# Mutating a minibinder against a CBS domain-containing protein

The binder covers a largely helical face of its target, a CBS domain-containing protein, where a patch of aliphatic side chains lies beside a cluster of charged ones. All structures and outcomes here are computed, and none is measured at the bench.

Target sequence: MLLVRHIMKKNVLVLTEDATVKDTLDLMLENYAGSVVIVDKETGRKPIGIVTERDILSKIVNLRKPLETPIKEIMSSPVITISPDEPVEKAAELMTEKKIKKLPVVENGELVGIITLTDIVASGVKLEEAVLRELARWFPIRKRQLMGG

Starting binder: MDIEEQFKKLKKLKKKLEKKIDKGKLEKDDSNIQLIYKFIEFLIKRLEKGGGPEDVTDTADYLIDFIQDYYFPKDDDDDDDDDFDDFDDDDDD

Predicted structure:
């Protein structure tokens, strides 16, 4: 059984909730990363939201909002997370249920990774037809991503 | 469409935006144009630095659609620059 920990990305960038869109975009550019998990100010370890580069395009560029906009205005909140010990199929089901494409992975209250729909598809895991149909409806999957190698 | 086709399309859309600027239909210092150029460069650099292609292709698709929908809607487009007809006939190698 393929588990979330087997395919999750461990390199997760974080910022606190008082960051701006500019801070977030700069961090993404510096690290060539497509997402940032927003964590609480007090511990720095508890995810409270997630932002992707697509969120910035759709919610800032498309709506012509300034880069000084607080990140919490555009982050996905409350954040939905998953344990690294869950089967990959459960991650896909949760993504479908909550209509989200990325899940921060949390173990013992701490952020340990991130899993994406593309990672799941690239893993070659067999998903139920209903789940695949729902995911394909709002997240088109490319042939190159599916072939993985 | 694959990453090579996405970047080819983004390159073509950038040329179309430059034509609009040359025609005076867009300001060169438009904040959205500057951000779009930043995102194009960002996507290229992510591939060069070994970023996961899944993130790049998702963002590339959205950026392509946004540029087309916002800057080249319906009949206001110069549709003679359609990428179906124009691919590979005068590319800079």
């Amino acid at each position: 059984m393929l588990l979330v920990r087997h395919i999750m990305k461990k390199n997760v960038l974080v910022l606190t909730e008082d960051a701006t869109v500019k801070d977030t975009l700069d961090l993404m550019l510096e690290n060539y990363a497509g997402s940032v998990v927003i964590v609480d100010k007090e511990t720095g370890r508890k995810p409270i939201g997630i932002v992707t580069e697509r969120d910035i395009l759709s919610k800032i560029v498309n709506l012509r909002k300034p880069l000084e906009t607080p990140i919490k205005e555009i982050m996905s909140s409350p954040v939905i997370t998953i344990s690294p010990d869950e089967p990959v199929e459960k991650a896909a089901e949760l993504m479908t249920e909550k209509k989200i494409k990325k899940l921060p992975v949390v173990e013992n209250g701490e952020l340990v990774g991130i899993i994406t729909l593309t990672d799941i598809v690239a893993s070659g895991v067999k998903l139920e037809e209903a789940v695949l149909r729902e995911l394909a409806r709002w997240f088109p999957i490319r042939k190159r991503q599916l072939m993985g190698g | 469409m694959d990453i090579e086709e996405q970047f080819k399309k983004l390159k073509k859309l950038k040329k179309k935006l430059e034509k609009k600027i040359d025609k005076g239909k867009l300001e060169k210092d438009d904040s959205n144009i500057q951000l779009i150029y930043k995102f194009i460069e960002f996507l290229i650099k992510r591939l060069e630095k070994g970023g996961g292609p899944e993130d790049v292709t998702d963002t590339a698709d959205y950026l392509i659609d946004f540029i087309q929908d916002y800057y080249f809607p319906k009949d206001d487009d110069d549709d003679d620059d359609d990428d179906f007809d124009d691919f590979d006939d005068d590319d800079d190698d």

The binder's second helix lays Leu35, Phe39 and Phe42 along the hydrophobic patch, and its third adds Tyr62, Leu63 and Phe66. Binder Arg46 and Thr59 both reach target Glu53. Each round mutates the template, meaning the best binder so far.

## Round 1: methionine at 43 and 54

Relative to the template, methionine in place of both Leu43 and Glu54 is predicted to bind about the same. Position 43 still only grazes target Glu53, while position 54 trades target Thr118 for Leu117 and Val121. Binder Arg46 loses its packing against target Tyr32 and Ala33, perhaps offsetting any gain. The template stays.

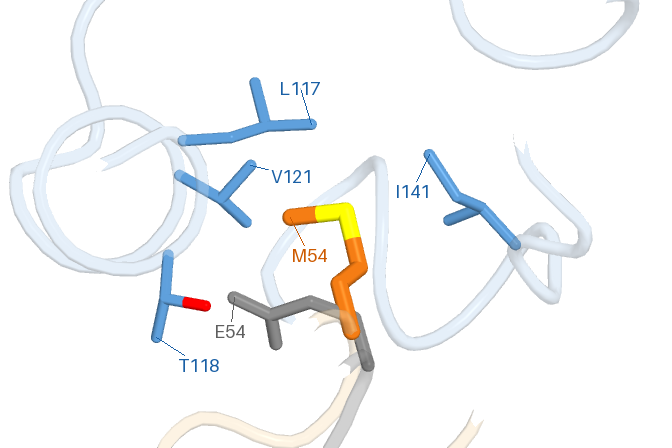
Methionine (orange) in place of Glu54 (gray), with target Leu117, Thr118 and Val121 (blue). Here and below, any dashes link polar atoms that lie close in one sampled model; a bond that most other predictions lack is treated as absent in the text.

## Round 2: aspartate at 54, lysine at 61

The variant with aspartate in place of Glu54 and lysine in place of Asp61 shows essentially unchanged predicted binding. Asp54 leaves target Thr118 for a salt bridge with target Arg142, which Asp61 had brushed, and Lys61 finds no steady partner. Neither mutation is kept.

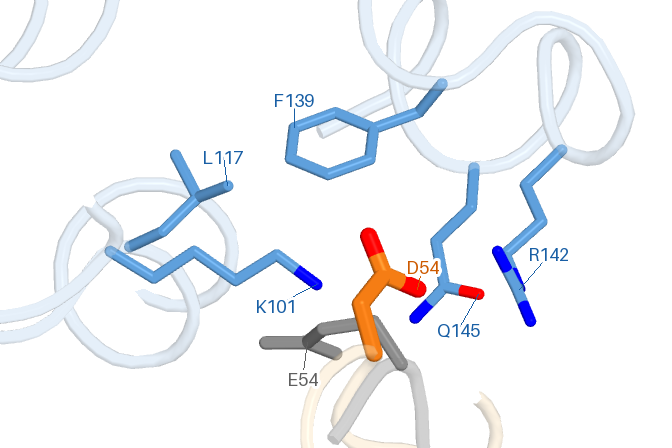
Aspartate in place of Glu54, with target Lys101, Leu117 and Arg142.

## Round 3: tyrosine at 1, threonine at 46

Tyrosine in place of Met1, with threonine in place of Arg46, renders the binder less potent in prediction, and its pose is uncertain. Met1 hardly meets the target, whereas Arg46 pairs with target Glu53, rests on Tyr32 and Ala33, and hydrogen-bonds to the Tyr32 backbone. Threonine is probably too short to substitute, and it lacks the charge.

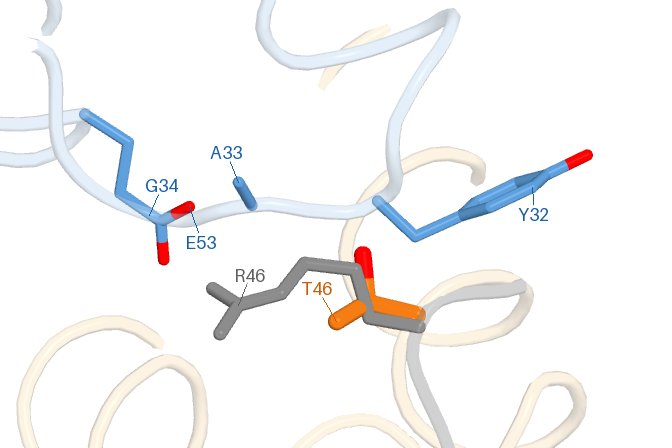
Threonine in place of Arg46, with target Tyr32, Ala33 and Glu53.

## Round 4: glutamate at 46, serine at 58

Against the template, glutamate in place of Arg46 plus serine in place of Asp58 is predicted to bind far worse. No reliable pose emerges, but an acid facing target Glu53 would turn attraction into repulsion. Losing Asp58, which skims target Arg54 and Lys101, may contribute.

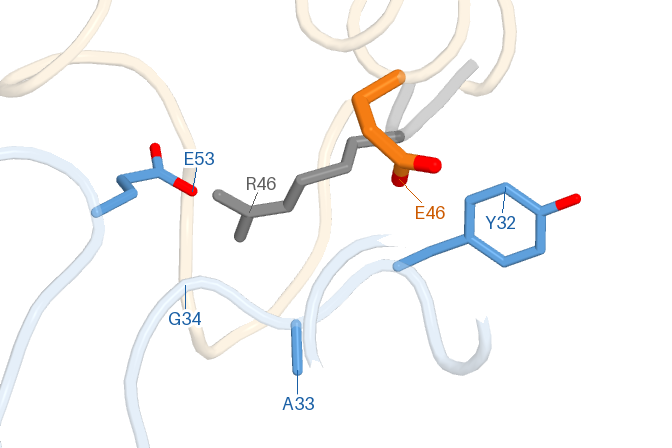
Glutamate in place of Arg46, with target Tyr32, Ala33 and Glu53.

## Round 5: histidine at 39, lysine at 53

With histidine in place of Phe39 and lysine in place of Pro53, the variant shows reduced computed binding and cannot be placed confidently. Phe39 sits among target Leu25, Glu53, Ile56 and Leu57, a mostly greasy site that probably disfavors a polar ring. Pro53 has no stable contact to lose.

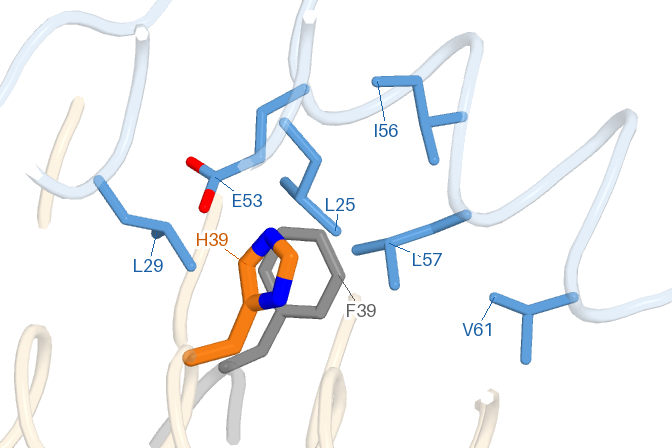
Histidine in place of Phe39, with target Leu25, Ile56 and Leu57.

## Round 6: tyrosine at 39, serine at 61

Tyrosine in place of Phe39, with serine in place of Asp61, lowers the binder's predicted potency. The new contacts are unresolved. Since Asp61 is peripheral, I suspect the cost of burying a hydroxyl among the target's aliphatic side chains.

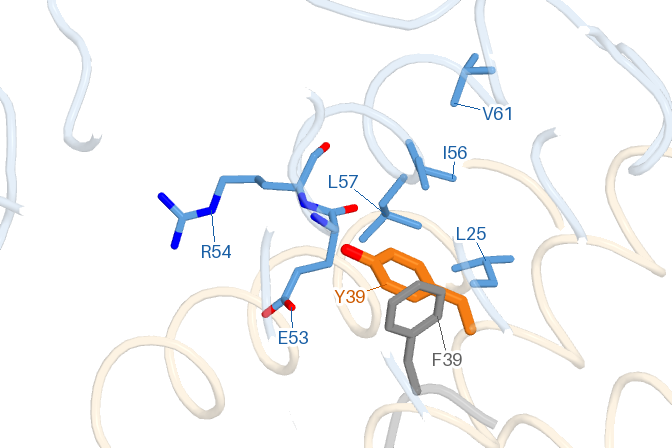
Tyrosine in place of Phe39, with target Leu25, Glu53, Ile56 and Leu57.

## Round 7: leucine at 39, asparagine at 46

Compared with the template, leucine in place of Phe39 plus asparagine in place of Arg46 is expected to bind worse. Leucine may underfill the hydrophobic site, and asparagine cannot form the salt bridge to target Glu53. The pose is doubtful, and the two effects cannot be separated.

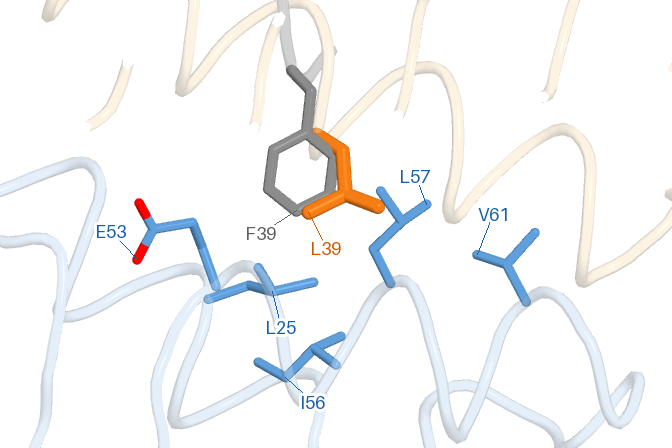
Leucine in place of Phe39, with target Leu25, Ile56 and Leu57.

## Round 8: tryptophan at 35, tyrosine at 59

The variant with tryptophan in place of Leu35 and tyrosine in place of Thr59 shows greatly reduced predicted binding. Leu35 nestles against target Val61 and Leu67, and Thr59 hydrogen-bonds to target Glu53. Large rings could crowd both sites, though there is no dependable structure to confirm it.

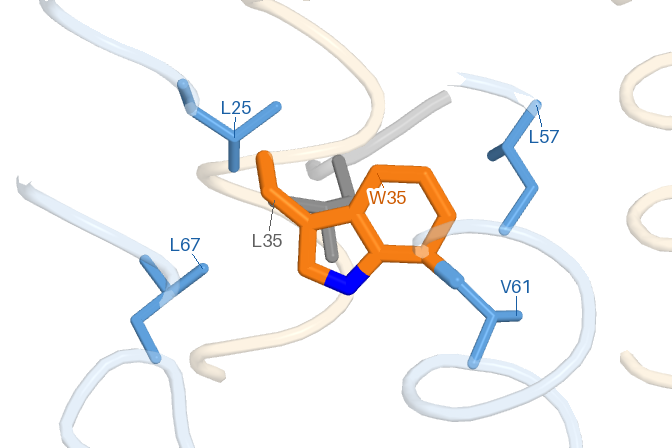
Tryptophan in place of Leu35, with target Val61 and Leu67.

## Round 9: phenylalanine at 35, histidine at 62

Phenylalanine in place of Leu35, with histidine in place of Tyr62, makes the modelled binder less potent and leaves its placement unclear. Phenylalanine may fit poorly beside target Val61 and Leu67, while histidine probably covers less of target Arg54, Leu57 and Ser58 than tyrosine does.

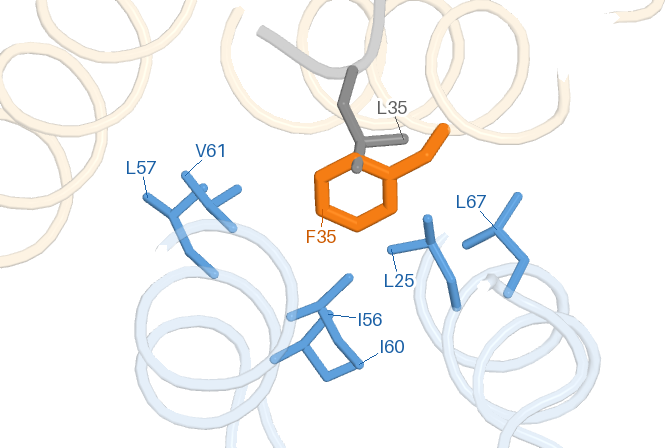
Phenylalanine in place of Leu35, with target Ile60, Val61 and Leu67.

## Round 10: serine at 54, leucine at 62

Relative to the template, serine in place of Glu54 plus leucine in place of Tyr62 is predicted to bind about equally. The binder shifts: Ser54 leaves target Thr118 and grazes Gln145, while Leu62 holds target Arg54 and Leu57 but not Ser58. Binder Thr59 loses its hydrogen bond to target Glu53. Both mutations seem tolerated, but neither is kept.

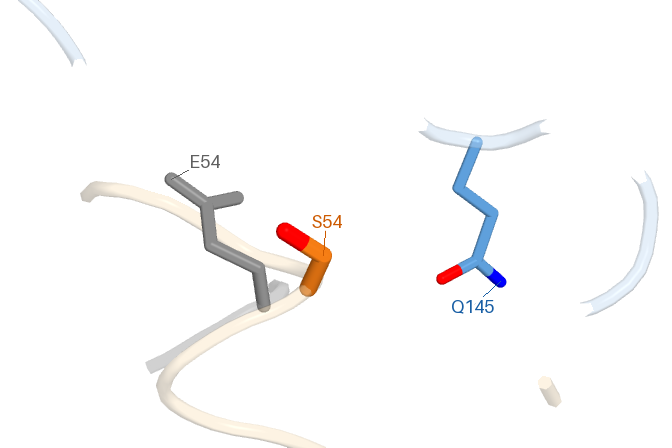
Serine in place of Glu54, with target Gln145.

## Round 11: alanine at 58, histidine at 70

With alanine in place of Asp58 and histidine in place of Tyr70, the variant shows reduced predicted binding. It gives up an acid near target Arg54 and Lys101, and a tyrosine that packs against and hydrogen-bonds to target Arg64. Either loss could matter, and the new geometry is uncertain.

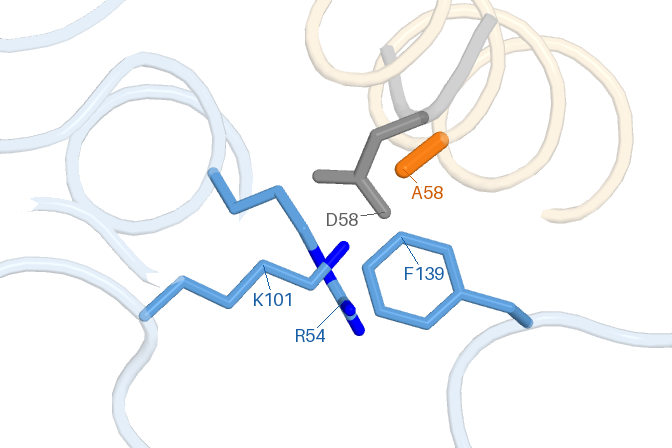
Alanine in place of Asp58, with target Arg54, Lys101 and Phe139.

## Round 12: tryptophan at 35, histidine at 57

Tryptophan in place of Leu35, with histidine in place of Thr57, lowers computed potency and yields no trustworthy pose. Thr57 has no consistent target contact, so suspicion again falls on excess bulk against target Val61 and Leu67.

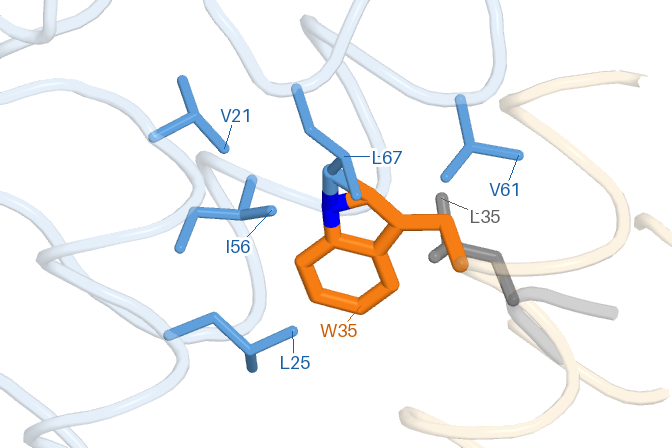
Tryptophan in place of Leu35, with target Leu25, Val61 and Leu67.

## Round 13: threonine at 39, methionine at 66

Against the template, still the starting design, threonine in place of Phe39 plus methionine in place of Phe66 is predicted to bind worse. One ring leaves the site around target Leu25 and Leu57, and another leaves target Val61 and Asn62. The pose is unreliable, but small, polar threonine seems the likelier culprit.

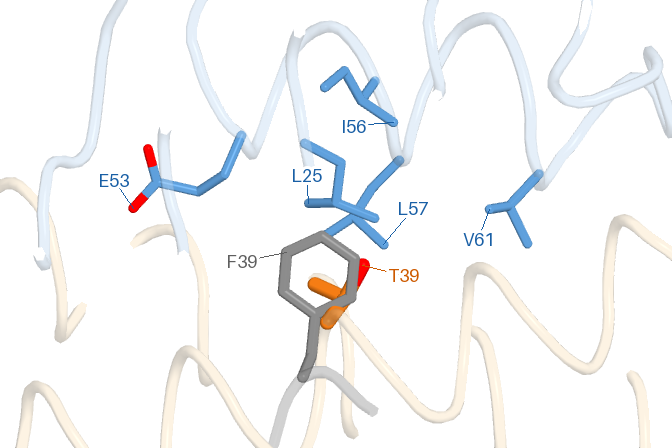
Threonine in place of Phe39, with target Leu25, Ile56 and Leu57.

## Round 14: histidine at 49, tyrosine at 66

The variant with histidine in place of Lys49 and tyrosine in place of Phe66 shows improved predicted binding. His49 leans on target Tyr32 as lysine did. Tyr66 preserves the packing against target Val61 and Asn62 and adds a hydrogen bond to the Val61 backbone. Either mutation could be responsible, and both enter the template.

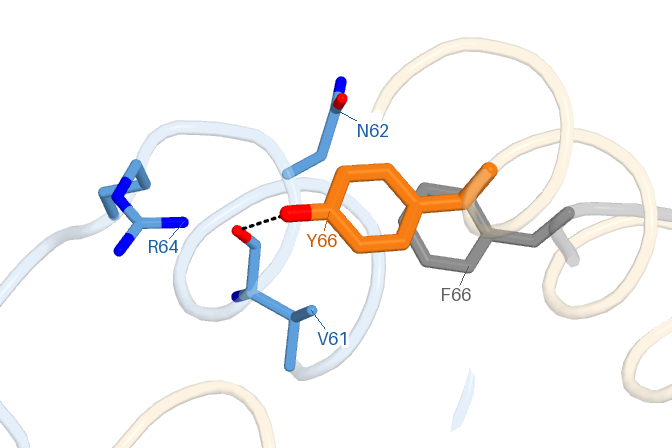
Tyrosine in place of Phe66, with target Val61, Asn62 and Arg64.

## Round 15: tyrosine at 57, asparagine at 59

Tyrosine in place of Thr57, with asparagine in place of Thr59, renders the binder more potent in prediction. Tyr57 reaches target Pro140, where threonine had no steady partner. Asn59, whose amide can both donate and accept, keeps the hydrogen bond to target Glu53, adds one to Arg54 and touches Leu57.

Nearby, binder Asp55 gains a salt bridge to target Lys101, and binder Asp58 meets target Pro140 and hydrogen-bonds through its backbone to target Arg54. The gain plausibly reflects this whole network, and both mutations are carried forward.

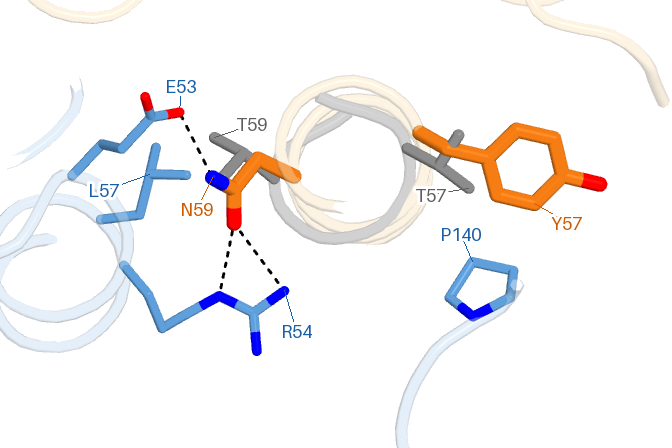
Asparagine in place of Thr59 and tyrosine in place of Thr57, with target Glu53, Arg54, Leu57 and Pro140.

## Round 16: tyrosine at 53, leucine at 66

Relative to this template, tyrosine in place of Pro53 plus leucine in place of Tyr66 is expected to bind about the same. Tyr53 loses proline's faint touch on target Thr118. In the template, Tyr66 now rests on target Val61 and hydrogen-bonds to Arg64; leucine simply packs against target Val61 and Asn62, suggesting the hydroxyl is dispensable. Binder Arg46 may compensate by regaining its hold on target Tyr32 and escaping the like charge of target Lys102. The template stays.

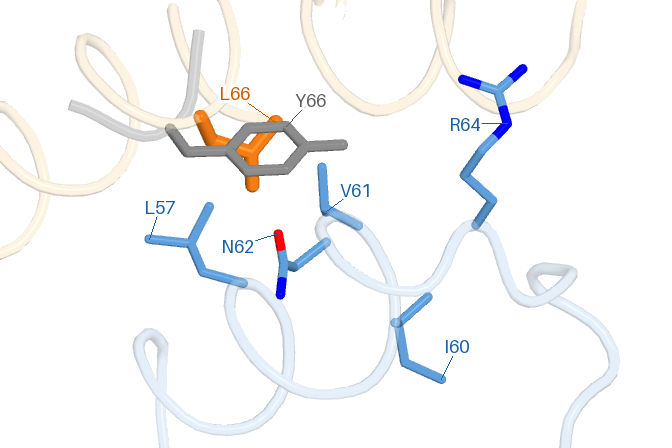
Leucine in place of Tyr66, with target Val61, Asn62 and Arg64.

## Round 17: histidine at 42, glutamine at 70

With histidine in place of Phe42 and glutamine in place of Tyr70, the variant shows improved computed binding. His42 retains packing against target Met28, Leu29, Tyr32 and Glu53, and adds hydrogen bonds to Glu53 and the Ala33 backbone. Gln70 loses tyrosine's hydrogen bond to target Arg64 and scarcely reaches it. Binder Arg46 regains packing with target Tyr32, while binder Asp58 leaves target Pro140. The contacts point toward histidine, though it is never tested alone. Both mutations are kept.

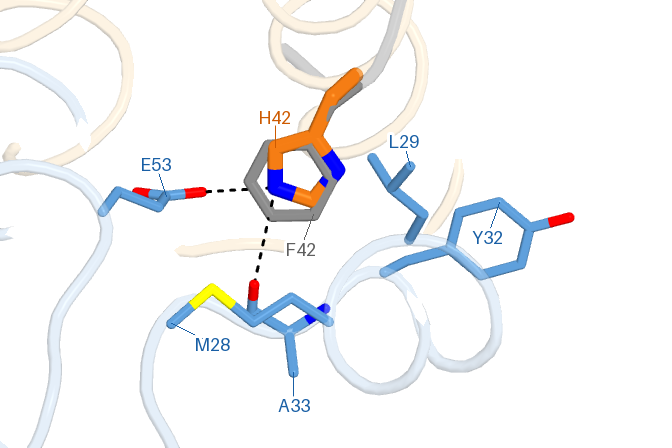
Histidine in place of Phe42, with target Met28, Leu29, Tyr32, Ala33 and Glu53.

## The final design and what this target wants

The best design comes from round 17 and is predicted to bind far better than the start, with a confidently modelled interface. It carries His42, His49, Tyr57, Asn59, Tyr66 and Gln70.

Final binder: MDIEEQFKKLKKLKKKLEKKIDKGKLEKDDSNIQLIYKFIEHLIKRLEHGGGPEDVYDNADYLIDYIQDQYFPKDDDDDDDDDFDDFDDDDDD

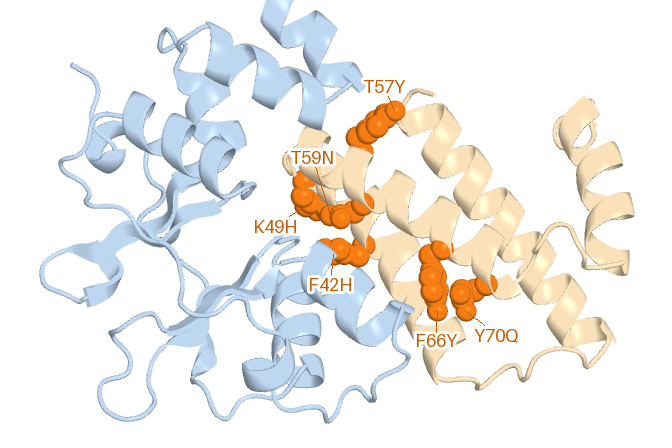
The final complex, with the target pale blue, the binder pale orange and the mutated side chains as orange spheres.

The predictions favor a closely fitted hydrophobic center, with binder Leu35 against target Val61 and Leu67, and binder Phe39 among target Leu25, Ile56 and Leu57. Around target Glu53 they favor a positive charge and hydrogen-bonding partners, supplied by binder Arg46, His42 and Asn59. Binder acids at 55 and 58 complement the target's Lys101 and Lys102 region, while rings at binder positions 49 and 57 cover target Tyr32 and Pro140. Binder positions 62 and 66 accept tyrosine or leucine, and 54 is permissive.

Because mutations always come in pairs, these assignments are inferences. Still, the predictions consistently argue against putting an aromatic ring at binder position 35, replacing Phe39 with something smaller or more polar, or removing Arg46, especially for an acid.